# A helical minibinder against RimM

The starting design is a 63-residue minibinder of three helices, and its target is the ribosome maturation factor RimM from Actinomycetota. Every structure and binding effect described here comes from computation, not from measurement.

Target sequence: MPAAYKNIARVVRPHGTKGEVLVAPLRGLPLLLSRGMKVHLTPPALKRERVSTVEAVSPVPEGARVRFSCSRNLDEAESLARCYVLANCDDFELGALDAAFDELIGRSVVDERHGEIGVIGEVMETPANDVWVVGSGAYGEVLIPVIADVVEAIPSEGPIPVRLMDGLLNL

Starting binder: MTADEEFDELRERYGEGFTDEQFEELRERFREAHAQLVAGGMTADRARIVLEALVLLANRRAR

The two are predicted to dock like this:
């Protein structure tokens, strides 16, 4: 079976003159890059992807400063701007609540007491936690905070089980 | 902190773009949501998460 690659980040812009770039994890994912990883860099304007190795990772508040083996100077770093960074799923682990926002859109949500709640139409970031906007169900629009008491884990496929508190369905 | 005081903080942060009428409707909805979440047993910190999302969502829809 060929290795499964997953989009985990985006190159934002160059940093410095020696080939580093600022990389931001996709919204909903932590920083998953580490030194030694083989990655595919897929530029949106170009249809050719590049294979590269992560040579250094330095975390910053916006994500990380990363040096890819294919990028040794400013010109090469500029060529990577807006690329997506794809990594082999075998090379990283996701926490129970780690999911890219785009992968959450369209997922069904089921509550143990109330059954089917609806479908995630939007994920909102707040300073404290993410909130799912769930609709298209019998309860209208439901705001679900992504906290351990409510969402224990996000399965890779199928409905997402939640444990809604009293009051959440009546907003 | 009261529901109105909490709403005023969120209004200051996220309230750009509302008319006065939209703002008063949102304040009323906020009070109701706050009361329902607290009556359901939610802590203030967790209620704030949901209430902040309610305000942010209303802001996006007002544009």

Helix 3 of the binder supplies most of the interface. Its V50, A53, L56 and L57 rest on a largely nonpolar target surface formed by M124, T126, V131, L143, P145 and L168, while I49 and E52 meet the target's T126 to N129 stretch. The binder's R46, R60 and R61 form salt bridges with the target's D149, E122 and E141, respectively. Q36 and L37 in helix 2, with M42 in the following loop, cover the target's segment from M165 to L171.

Each mutant is compared with the current lead, initially this design. Changes always refer to binder residues.

## 1. L10F

The predicted effect of L10F, in helix 1, is negative. L10 has no lasting contact with RimM, and the mutant cannot be placed on the target with confidence. The contacts offer no explanation, although a bulky ring could disturb the binder's own packing.

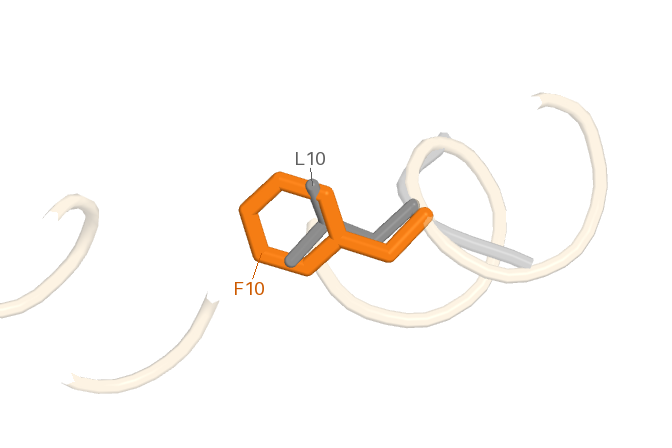
L10F overlaid on the lead's pose, with the old side chain gray and the new one orange; target residues, blue in these close-ups, are too distant to appear. Throughout, dashed lines are the polar contacts of just the one model drawn; the discussion ignores those that don't recur across predictions.

## 2. L57R

L57R, in helix 3, underperforms in silico. The leucine lies against the target's M124, whereas the arginine mutant has no dependable binding geometry. The likely cost is that of putting a charged group where a nonpolar side chain covers a methionine.

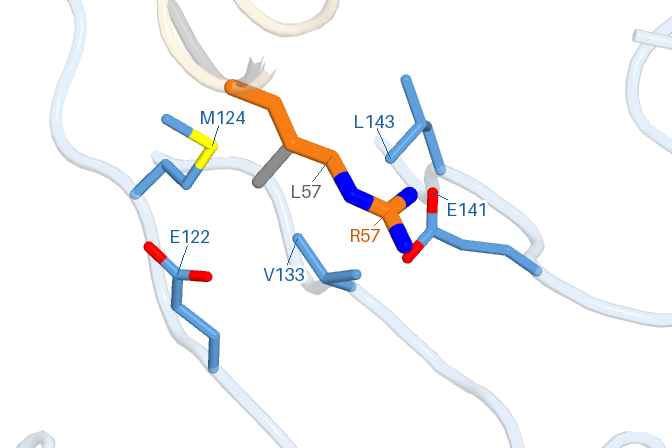
L57R overlaid on the lead's pose, with target residues E122, M124, V133, E141 and L143.

## 3. L37V

With L37V in helix 2, the binder is predicted to bind more weakly. L37 nestles against the target's G167, L168 and L171, and with valine the docking becomes uncertain. Valine is shorter and branches at the β-carbon, so it may fit this patch less well and also suit the helix less.

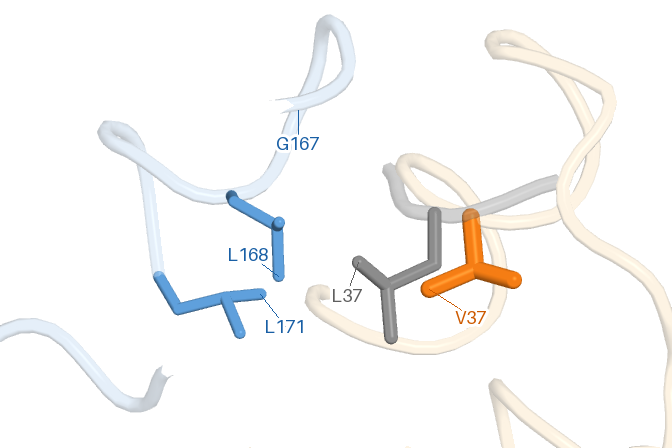
L37V overlaid on the lead's pose, with target residues G167, L168 and L171.

## 4. L37I

L37I is inferior by the score. Isoleucine matches leucine in size and hydrophobicity, yet no reliable arrangement against the target's G167, L168 and L171 emerges. Lost volume therefore cannot explain both mutants at this position. Their shared β-branching suggests that side-chain shape or helix preference matters.

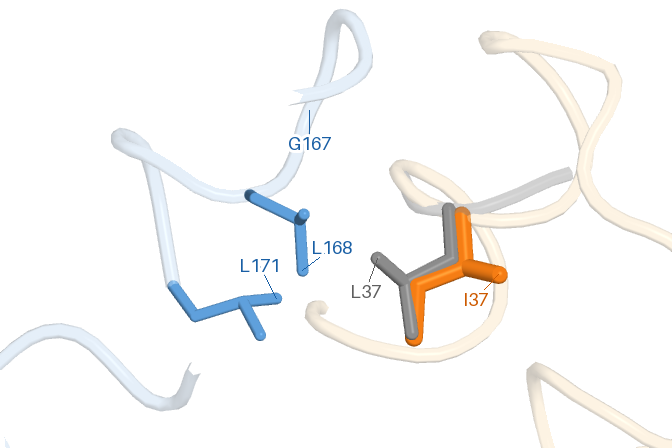
L37I overlaid on the lead's pose, with target residues G167, L168 and L171.

## 5. Y14W

Y14W, in helix 1, is predicted to be damaging. The tyrosine only grazes the target's P127, and the tryptophan mutant's position on RimM is unclear. Aromatic rings often stack well on proline, but the larger indole may not fit here; so marginal a contact says little about the cause.

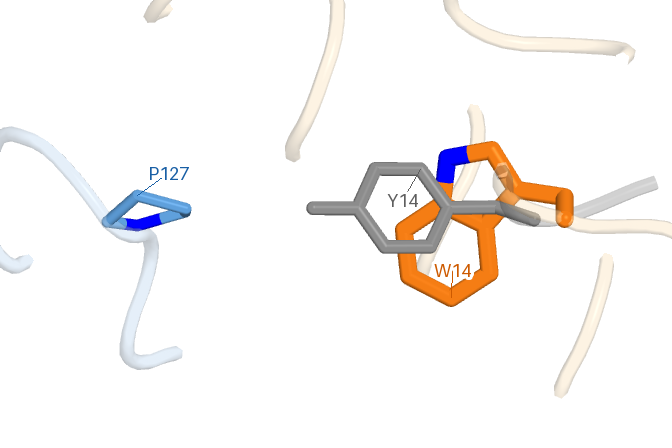
Y14W overlaid on the lead's pose, with target residue P127.

## 6. R60W

R60W, in helix 3, has a negative predicted effect. R60 both pairs with the target's E122 and leans on its M124, while the mutant yields no trustworthy complex. Tryptophan offers nonpolar surface but no positive charge, so it probably cannot fill both roles.

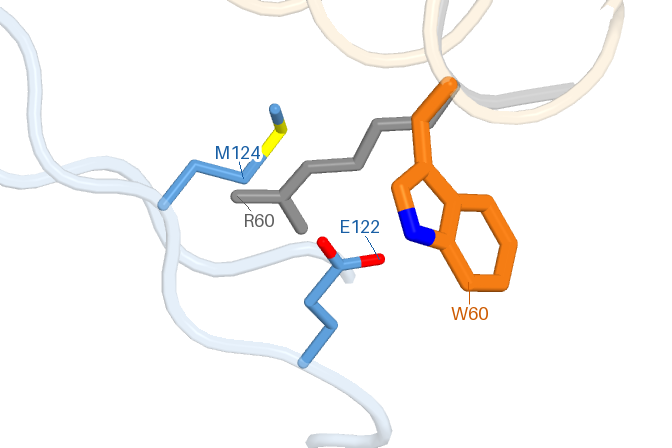
R60W overlaid on the lead's pose, with target residues E122 and M124.

## 7. R61H

The helix 3 mutant R61H is predicted to bind more weakly. R61 forms a salt bridge with the target's E141, and with histidine the binding mode is unresolved. Shorter and mostly uncharged at neutral pH, histidine is presumably a poor partner for that carboxylate.

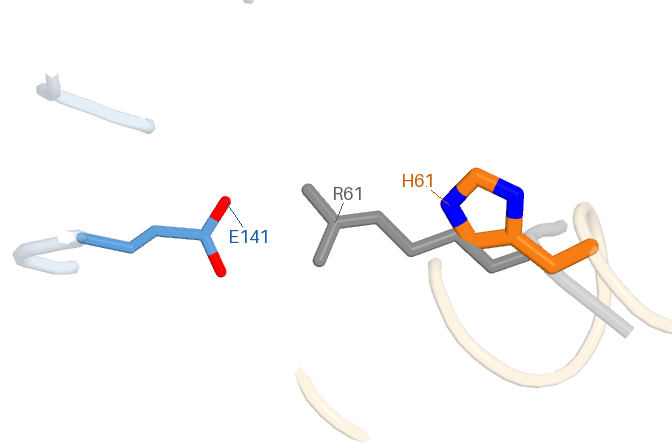
R61H overlaid on the lead's pose, with target residue E141.

## 8. Q36E

Q36E, in helix 2, underperforms in silico. Q36 rests against the target's N170, but the mutant's placement is uncertain. Glutamate keeps the shape of glutamine while trading a hydrogen-bond donor for a negative charge, which may be unwelcome near the target's D166 and backbone carbonyls.

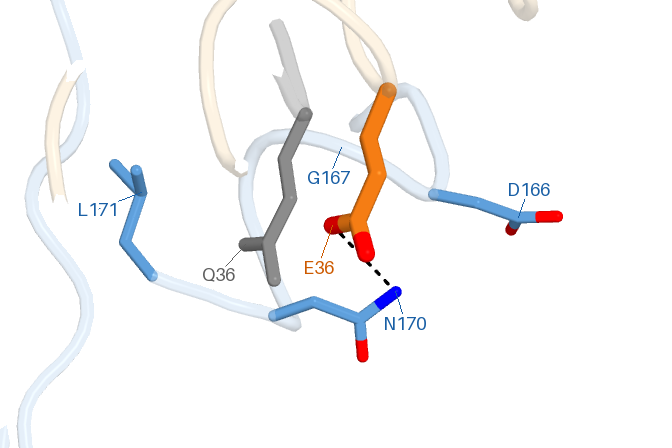
Q36E with target residues D166, G167, N170 and L171.

## 9. L57E

By the score, L57E in helix 3 is inferior. As with arginine, the leucine that covers the target's M124 is gone and no convincing pose is found. Since both charges fare badly, the position appears to need nonpolar character. None of the changes so far is kept.

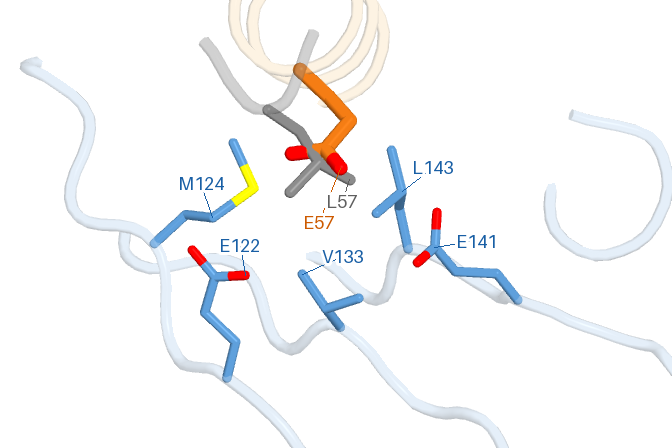
L57E with target residues E122, M124, V133, E141 and L143.

## 10. R11K

R11K, in helix 1, is predicted to be advantageous and becomes the current lead. Neither arginine nor lysine holds a contact with RimM, and elsewhere the binder's E52 loses its contact with the target's T126. The contacts do not account for the gain, which may arise within the binder.

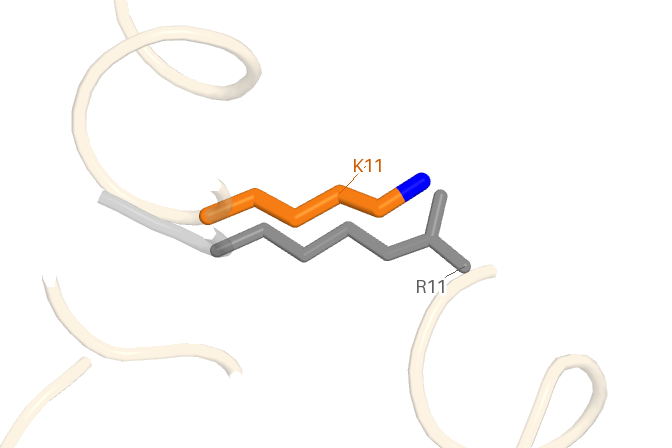
R11K, with no target residue near enough to be drawn.

## 11. F23L

The helix 2 mutant F23L outperforms the current lead in silico and replaces it, carrying K11 along. Neither side chain engages the target steadily. Leucine is smaller and favors helices, so it might help the binder fold into its binding shape, but the interface gives no direct evidence.

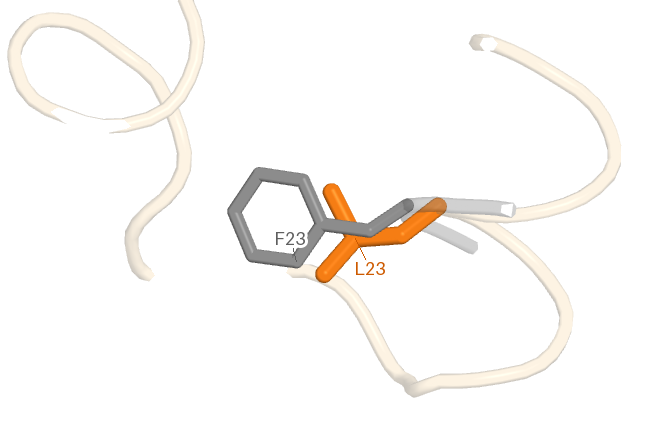
F23L, with no target residue near enough to be drawn.

## 12. M42P

M42P, in the loop between helices 2 and 3, is predicted to be severely damaging, and it is discarded. M42 spreads over the target's M165 and L168, whereas the mutant cannot be docked reliably. Proline lacks methionine's reach, restricts the backbone and removes an amide hydrogen, so it plausibly harms both the contact and the turn.

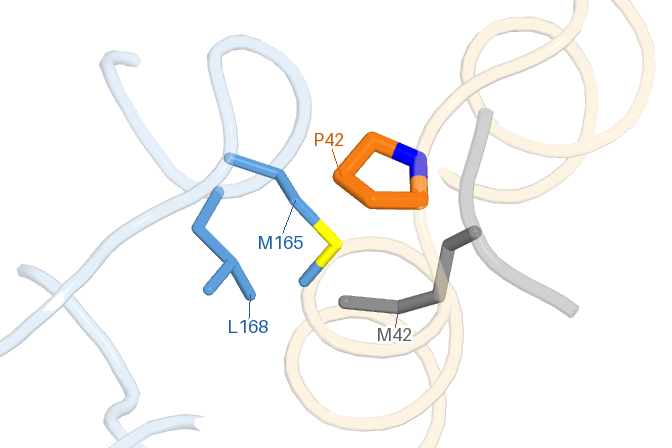
M42P overlaid on the lead's pose, with target residues M165 and L168.

## 13. R46Q

With R46Q in helix 3, the binder is predicted to bind more tightly, and the change joins K11 and L23 in the current lead. Arginine lies against the target's I147 and D149 and forms a salt bridge with the latter. Glutamine keeps the I147 contact and hydrogen-bonds to D149 instead. A shorter, neutral side chain may satisfy the aspartate at less cost in desolvation and flexibility.

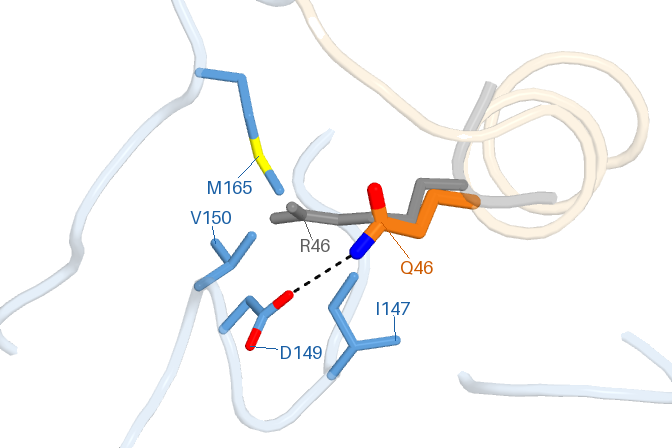
R46Q with target residues I147, D149, V150 and M165.

## 14. A62R

A62R, near the end of helix 3, is predicted to be tolerated, with no real gain, and is not kept. Neither residue makes a persistent target contact, so the added charge apparently finds no partner on RimM.

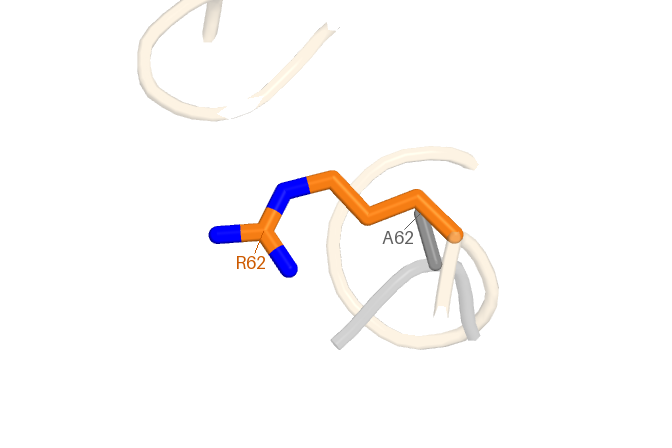
A62R, with no target residue near enough to be drawn.

## 15. E6L

The predicted effect of E6L, in helix 1, is essentially neutral, and the current lead stands. Both glutamate and leucine stay clear of the interface, which probably explains why exchanging a charge for nonpolar surface matters little.

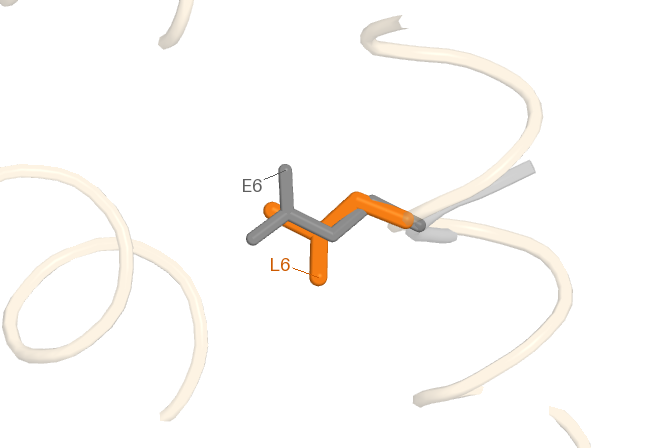
E6L, with no target residue near enough to be drawn.

## 16. E32R

E32R, in helix 2, performs about as well as the current lead in silico and is not adopted. Neither side chain has a stable partner on the target. Although the binding site carries several acidic residues, reversing a charge outside the interface seems to bring no benefit.

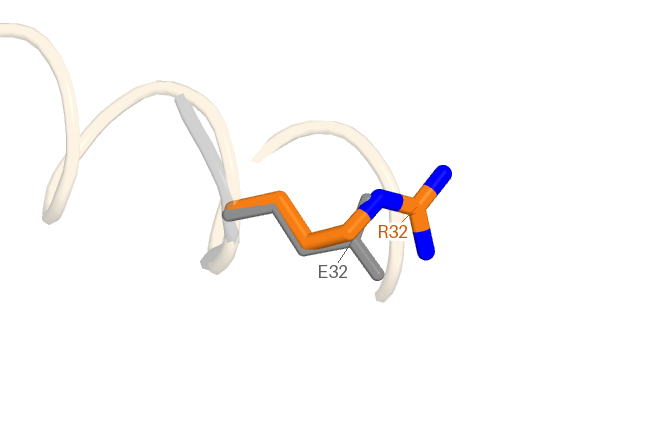
E32R, with no target residue near enough to be drawn.

## The resulting design

The best design combines R11K, F23L and R46Q. It is far superior to the starting design by the score, and its interface is predicted with confidence.

Final binder: MTADEEFDELKERYGEGFTDEQLEELRERFREAHAQLVAGGMTADQARIVLEALVLLANRRAR

Some unchanged binder residues also sit differently. Q36 now hydrogen-bonds to the backbone of the target's G167 and L169, A33 meets the target's L171, L56 rests on the target's M124, and L57 extends to the target's V133. These shifts cannot be assigned to any single change.

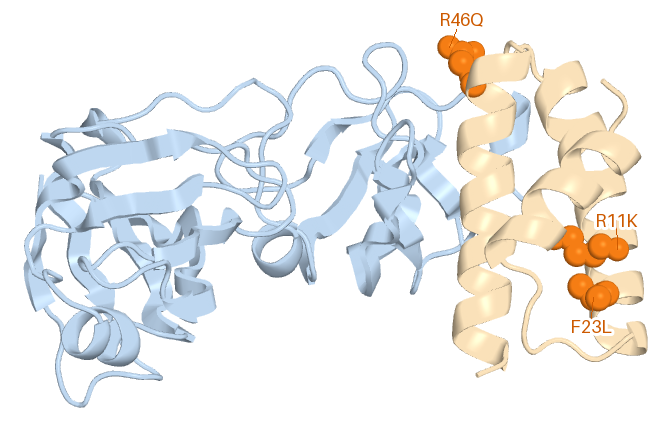
The whole final complex, with the target pale blue, the binder pale orange and the side chains that differ from the start as orange spheres.

## What RimM wants from a binder

The predictions favor a nonpolar center with polar partners around it. Binder leucine 57 suits the target's M124 and V133, leucine 37 its L168 and L171, and methionine 42 its M165 and L168. The binder's I49, V50, A53 and L56 complete this surface in the model, though they are not varied here.

At the rim, the predictions favor binder arginines at 60 and 61, facing the target's E122 and E141, and glutamines at 36 and 46, facing the target's backbone and D149. A salt bridge is thus not always the preferred way to meet an acid. Away from the interface, lysine 11 and leucine 23 are favored for reasons the contacts leave open, while the changes tried at 6, 32 and 62 matter little.

The computed results argue against either charge at binder position 57, β-branched residues at 37, glutamate at 36, tryptophan at 60, histidine at 61, larger aromatic side chains at 10 and 14, and especially proline at 42.